The target is S-crystallin 2, from Coleoidea.

Target sequence: MPSYTLHYFNHRGRAEICRMLFAAAGVQYNDRRVDCSEWTGMRNQMPCSMMPMLEIDNRHQIPQSMAIARYLAREFGFHGRNNLDMARVDFISDCFYDILDDYLRMYHDKDGRMMFQRSYDNGSSSERRMRFQETCRRILPFMERTLEMRNGGNQFFMGDQMTMADLMCYCALENPLTDDTSMLSSYPKLQALRNRVMSHMKMSPYLKSRSSTDF

Starting binder sequence: MISEKMLRRMRRIIWYIYMYLLSRGYADVEIPEEQVNYYMEDFNDDEKRVFLRMLREKLKERR

The two are predicted to dock like this:
Amino acid sequence: MPSYTLHYFNHRGRAEICRMLFAAAGVQYNDRRVDCSEWTGMRNQMPCSMMPMLEIDNRHQIPQSMAIARYLAREFGFHGRNNLDMARVDFISDCFYDILDDYLRMYHDKDGRMMFQRSYDNGSSSERRMRFQETCRRILPFMERTLEMRNGGNQFFMGDQMTMADLMCYCALENPLTDDTSMLSSYPKLQALRNRVMSHMKMSPYLKSRSSTDF
Amino acid sequence: MISEKMLRRMRRIIWYIYMYLLSRGYADVEIPEEQVNYYMEDFNDDEKRVFLRMLREKLKERR
């Protein structure tokens, strides 16, 4: 059985999808929560100078949160059963990732150069907030319809089996929902889906035991 | 009174400022005023006062 170490800050952030995949699978791993000061010493030793990073068997290092998530989803059976279903899981997950990414970018510094490469040429915090809101206005109705059309909206995105797509819907919206508890009032099927994730036998104990973090 | 939602937002911003300074080796350097003003552009006077106090406290942890 492989050993896994997931390196990230003490945040949900971009790593939470990976942690949720481990929990859904019931697979043990080392959840390495890296301090800010610790990170500055480690940064040049990491591939692409980035987190999250998954280490497998103390040898293989995979950066990029969604690459890690897809790897884990394939290993644990949360990605779909055939090539077309995998593409469907991917597009749903990537739509929710766009929401997550825009949300977190609202907190980047003035030049968008946080600890990553420059993401924006120049933008005010108001402009980044508007971009996040526009992304939500585009993606949420599309995802609500996608859920409804696929299975009447009464199961998971791919049917009776939970996948990475459902986990991504849950974690990508956590921070926005703490800012605006009515965010999903027009999207009752998405809200019900998030409740199904919270009630899932493997997810419920994980979500109840998580430490509170600002991100 | 500053809401818990606003305090959480302030803590998130301060974390990013702290990471920015650490990544640039600014442990002993003052924060660029323009960078701080950027984050405070929506804050009222009470929020600015609370935010700047929280920021100063966090930056003492660099040592």

All structures and changes in binding described here are computed predictions, and none has been measured.

The first variant makes two mutations in the binder's first helix, K5V and S23D. K5 lies against target D179 and hydrogen-bonds to its backbone, while S23 only grazes target T40 and R43. Predicted binding seems stronger than for the starting binder, so this becomes the working design. V5 still rests on D179, without the hydrogen bond, and D23 forms a salt bridge with R43 and touches target M115. An acid beside an arginine is a plausible source of the gain, although the two mutations are not tested separately.

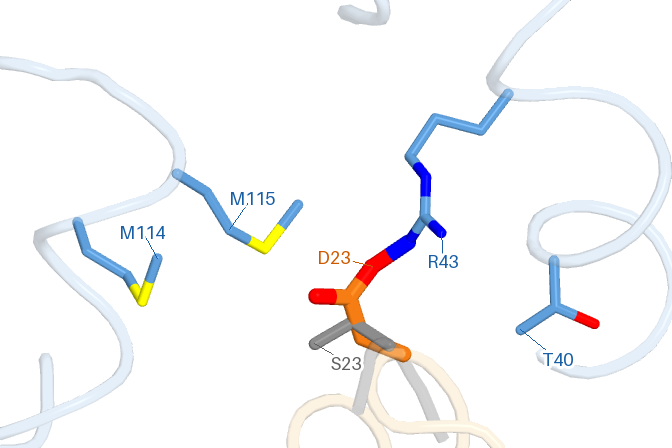
S23D near target T40, R43, M114 and M115, with the old side chain gray, the new one orange and target residues blue. Only one of the repeated predictions is pictured each time, with dashes for its possible hydrogen bonds; the text follows the consensus of the predictions, so the two can differ.

Next, R8K is paired with E34R. Binder R8 brushes target T178 and D214, and E34, in the second helix, makes a salt bridge with target K110. There is reason to expect that the pair weakens binding, and it is dropped. The complex cannot be modelled reliably, so the new contacts are unknown. E34R would set a positive charge near a lysine, but R8K may contribute too.

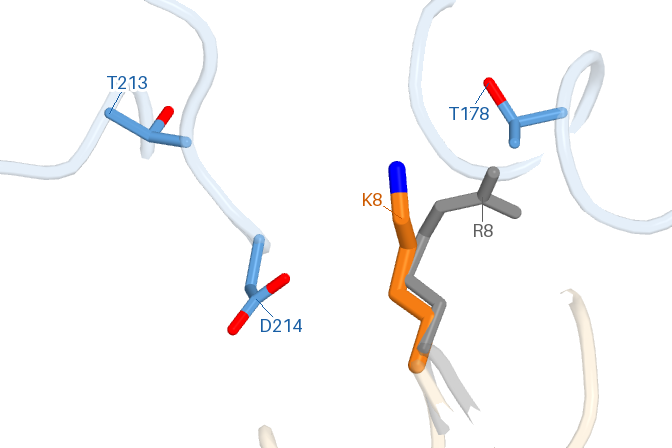
R8K with target T178, T213 and D214.

R12G removes a heavily engaged side chain. Binder R12 hydrogen-bonds to target Y103, N175, T178 and the D214 backbone, pairs with D179, and lies against Y107 and F215, though it also sits near the target's own R12. Binding after R12G is predicted to be far weaker, and the arginine stays. No dependable placement of the binder emerges. Glycine probably leaves this site empty, and it also tends to destabilize helices.

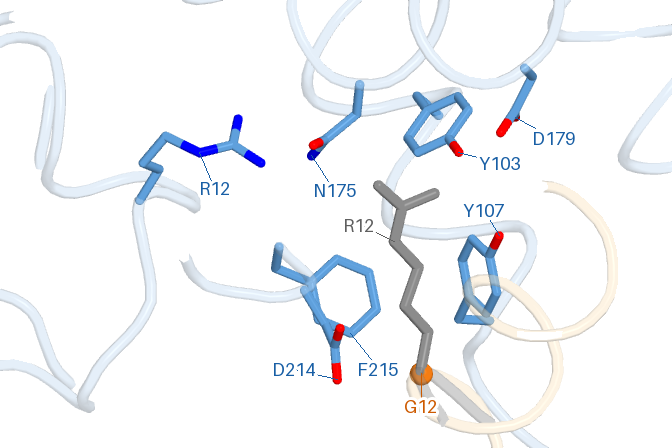
R12G, laid onto the earlier design's pose, with target R12, Y103, Y107, N175, D179, D214 and F215.

The following variant combines V5K and Y16Q. Binder V5 touches target D179, and Y16 leans on target Y107 and H108. Predicted binding strength falls far below that of the working design, so neither is kept. The binder's position is too uncertain to read contacts from. Since the starting binder already carries K5, suspicion falls mainly on Y16Q, which trades a broad aromatic face for a flexible amide.

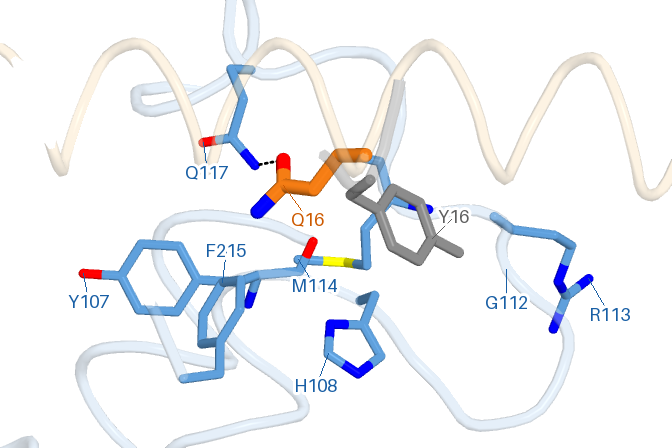
Y16Q with target Y107, H108, G112, R113, M114, Q117 and F215.

R8K is now made alone, again replacing an arginine that only skims target T178 and D214. The mutation is expected to weaken binding and is set aside. K8 settles against T178 and keeps the positive charge, so the contacts do not explain the loss.

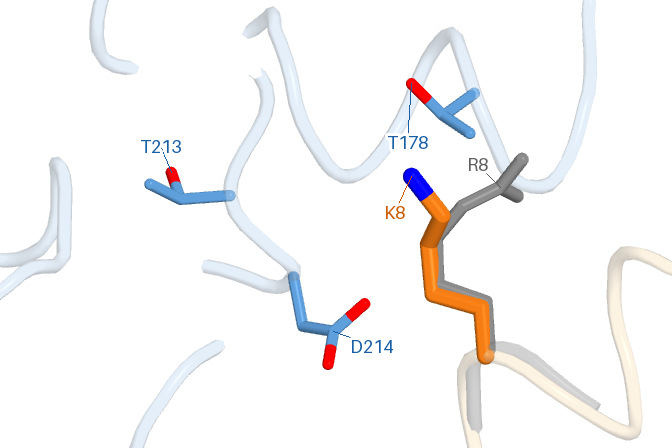
R8K with target T178, T213 and D214.

R12N comes together with R24K. Binder R12 holds its polar network around target Y103, N175 and D179 and lies against Y107 and F215, while R24 has only glancing contact with target D111. Modelled binding after these mutations is far weaker, and both are discarded. Again there is no trustworthy complex. Position 12 is the likelier cause, as asparagine is short and polar and may cover the target's aromatic rings poorly.

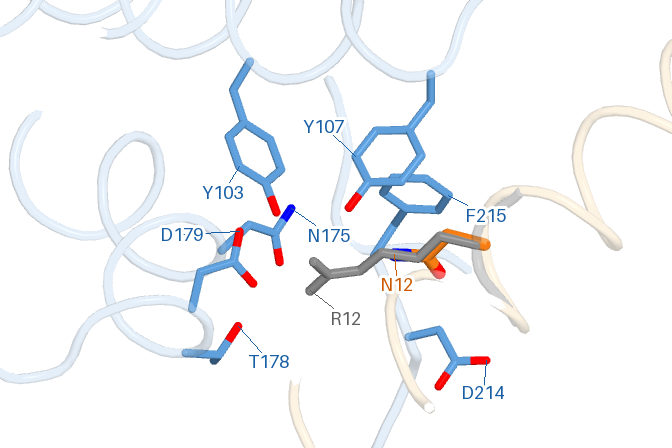
R12N, laid onto the earlier design's pose, with target Y103, Y107, N175, T178, D179, D214 and F215.

Y38D alters the binder's second helix. Y38 rests against target K110, S124 and S125 and hydrogen-bonds to R128 and the G123 backbone. Predicted binding strength seems higher than for the working design, and Y38D is carried forward. D38 keeps touching K110, S124 and S125, hydrogen-bonds to the S125 backbone and forms a salt bridge with R128. A carboxylate probably suits this polar, positively charged patch better than a ring does. Elsewhere, binder I17 and Y20 gain contact with target M114.

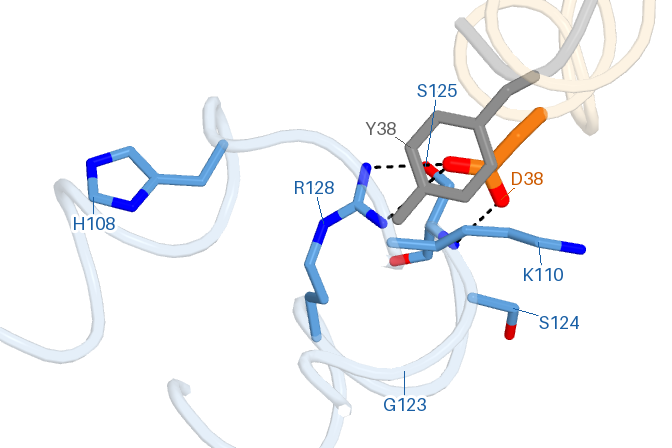
Y38D with target H108, K110, G123, S124, S125 and R128.

The next variant carries W15F and V36L. Binder W15 sits against target F9, H11 and C36, whereas V36 has no lasting contact with the target. There is reason to expect weaker binding, so the working design stands. F15 touches the same residues and L36 stays out of the interface, but the binder's second helix loses contacts with target K110 and Y107. The smaller ring may fill its site less well, or the larger leucine may shift the helices.

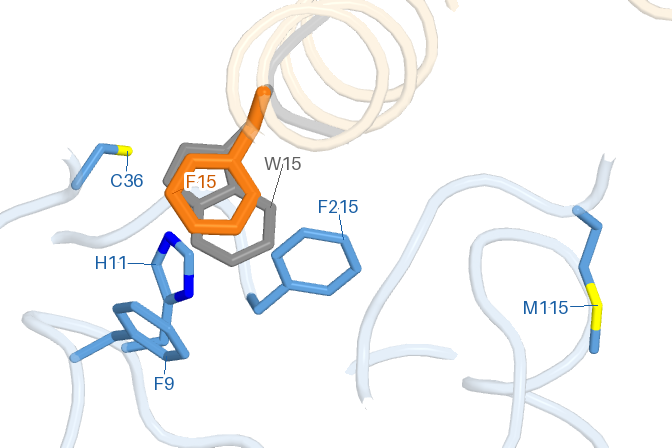
W15F with target F9, H11, C36, M115 and F215.

M19L changes a binder methionine nestled against target F9, C36 and W39. Binding after M19L is predicted to be about the same, and the mutation is not adopted. L19 keeps F9 and C36 but no longer reaches W39. A shorter, branched hydrophobic side chain appears adequate in this background.

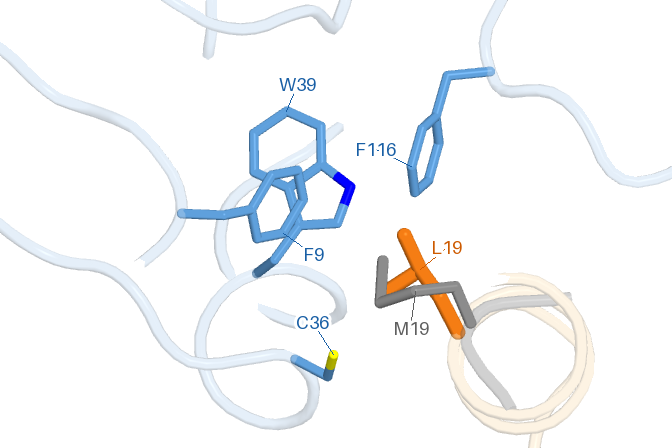
M19L with target F9, C36, W39 and F116.

W15F is then combined with Y16F. Binder W15 contacts target F9, H11 and C36, and Y16 contacts target Y107, H108, M115 and F215. This variant seems, by prediction, to bind less strongly than the working design, and it goes no further. F15 retains its partners, while F16 loses M115, and second-helix contacts with target D109, K110 and D111 disappear. Trimming two adjacent aromatic residues may loosen the fit, though their shares cannot be separated.

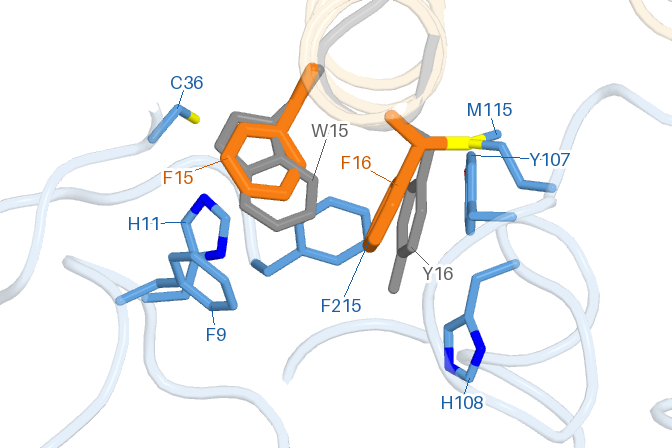
Y16F and W15F with target F9, H11, C36, Y107, H108, M115 and F215.

R12I is made alongside Q35M. Binder R12 now hydrogen-bonds to target Y103, Y107, N175 and the D214 backbone, bridges to D179 and lies against F215, still close to target R12. Binder Q35 touches target D109 and hydrogen-bonds to D111. The pair is expected to strengthen binding, and both mutations join the working design. I12 fits against Y107, D214 and F215, while M35 keeps D109 and adds target M114. Binder R8 picks up a hydrogen bond to N175, although it now lies near target R12 itself.

Neither mutation can be credited alone. Read alongside the glycine and asparagine variants, however, the result suggests that position 12 needs nonpolar bulk, which arginine's long stem also supplies, and that R8 can take over polar contacts from one helical turn away.

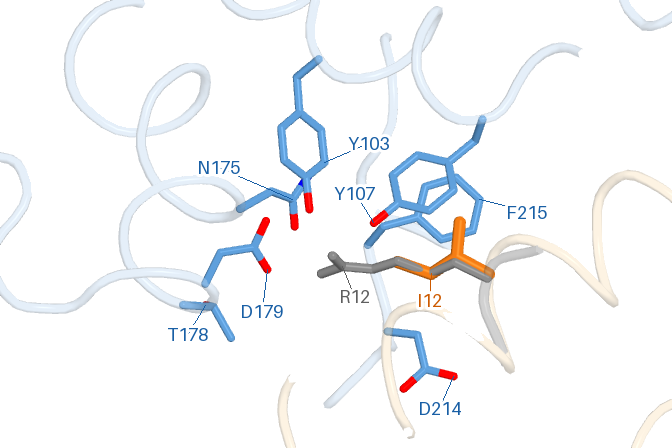
R12I with target Y103, Y107, N175, T178, D179, D214 and F215.

Another variant joins Y16F with D42E. Binder Y16 lies against target Y107, H108, M114 and F215, and D42, in a loop, forms a salt bridge with target R129. Computed binding after the two mutations is weaker, so both are left behind. E42 preserves the salt bridge and adds contact with target S126, but F16 loses M114. Both Y16F variants thus lose a target methionine contact, hinting that the hydroxyl extends or positions the ring usefully, though D42E could also matter.

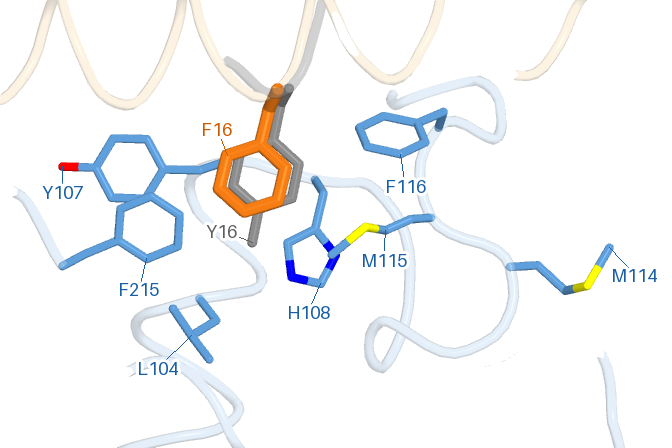
Y16F with target L104, Y107, H108, M114, M115, F116 and F215.

W15F and M19L are tried together. Binder W15 touches target F9, H11, C36 and F215, and M19 touches target F9, C36 and W39. Predicted binding strength seems lower than for the working design, which keeps both original residues. F15 and L19 retain all these partners, and the only loss is a hydrogen bond from binder E41 to the target S126 backbone. The contacts give little explanation, although smaller side chains may cover the same surface less snugly.

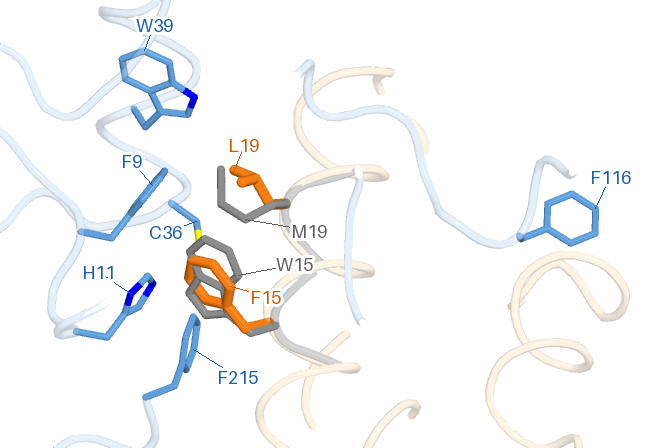
W15F and M19L with target F9, H11, C36, W39, F116 and F215.

D46E lies in the binder's third helix, where D46 makes no persistent contact with the target. It is expected to make binding neither stronger nor weaker, and it is not retained. E46 likewise stays clear of the target, as fits a conservative swap outside the interface.

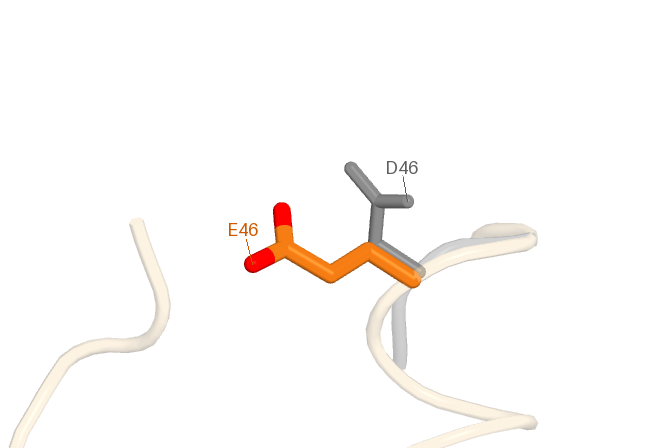
D46E, with no target residue close enough to be drawn.

M19L is made alone again, now in the design containing I12 and M35, where M19 still meets target F9, C36 and W39. Binding after M19L is predicted to be weaker, and methionine remains. L19 misses W39, and binder M35 and Y39 lose contacts with target D109. W39 is also lost in the earlier, neutral M19L variant, so that alone cannot be the reason, and the cost seems to depend on the surrounding design. The result also means that W15F need not be responsible for the decline when the two are paired.

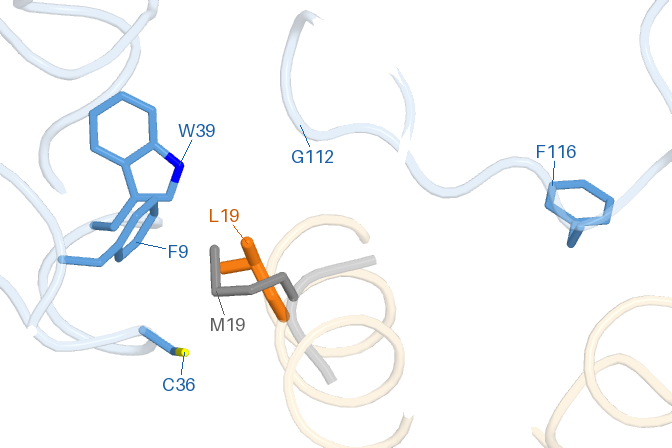
M19L with target F9, C36, W39, G112 and F116.

D38M replaces the binder aspartate that forms a salt bridge with target R128 and hydrogen-bonds to the backbones of K110 and S125. Predicted binding strength is far lower than for the working design, so D38 stays. M38 gives up these interactions and rests against target F116 instead, and binder M35 and Y39 lose contacts with D109. Both tyrosine and aspartate offer R128 an oxygen to bond with, and methionine's lack of one probably leaves this region poorly anchored.

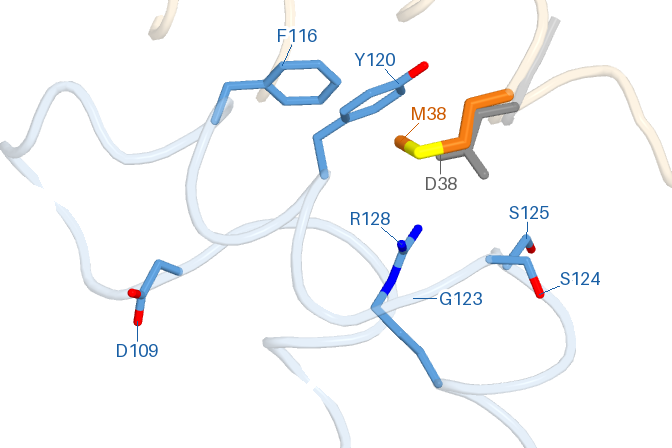
D38M with target D109, F116, Y120, G123, S124, S125 and R128.

The best design overall carries K5V, R12I, S23D, Q35M and Y38D. It is predicted to bind far more strongly than the starting binder, and its interface is modelled with confidence.

Final binder sequence: MISEVMLRRMRIIIWYIYMYLLDRGYADVEIPEEMVNDYMEDFNDDEKRVFLRMLREKLKERR

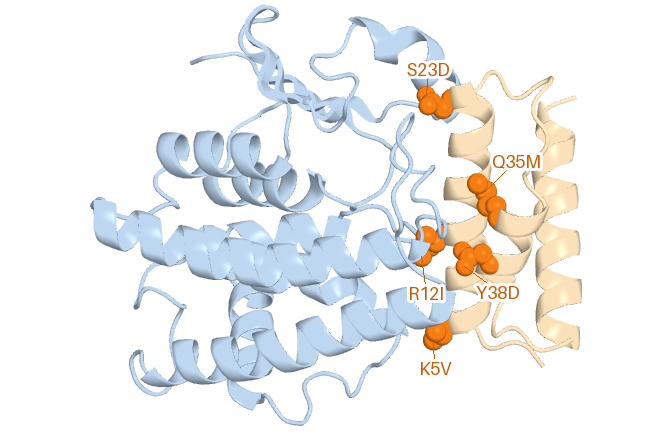
The whole final complex, with the target pale blue, the binder pale orange and side chains that differ from the start as orange spheres.

For this target, the predictions favor a first helix with a large nonpolar face. Binder I12 and Y16 cover target Y107 and F215, while W15 and M19 cover the patch around F9 and C36. Tryptophan at 15 and tyrosine at 16 are the safer choices, though their replacements are only tested in pairs. Methionine suits position 19, and binder M35 and Y39 extend the contact to target D109 and M114.

Around that core, the predictions favor complementary charges. Binder R8 ends up bonding to target Y103, N175 and D179, and R11 pairs with D214. Acids at binder positions 23, 38 and 42 meet target R43, R128 and R129 respectively, with the clearest evidence for aspartate at 38. The changes to avoid are glycine at 12, methionine at 38, and lysine at 8 or leucine at 19, with probable penalties also for asparagine at 12 and glutamine at 16.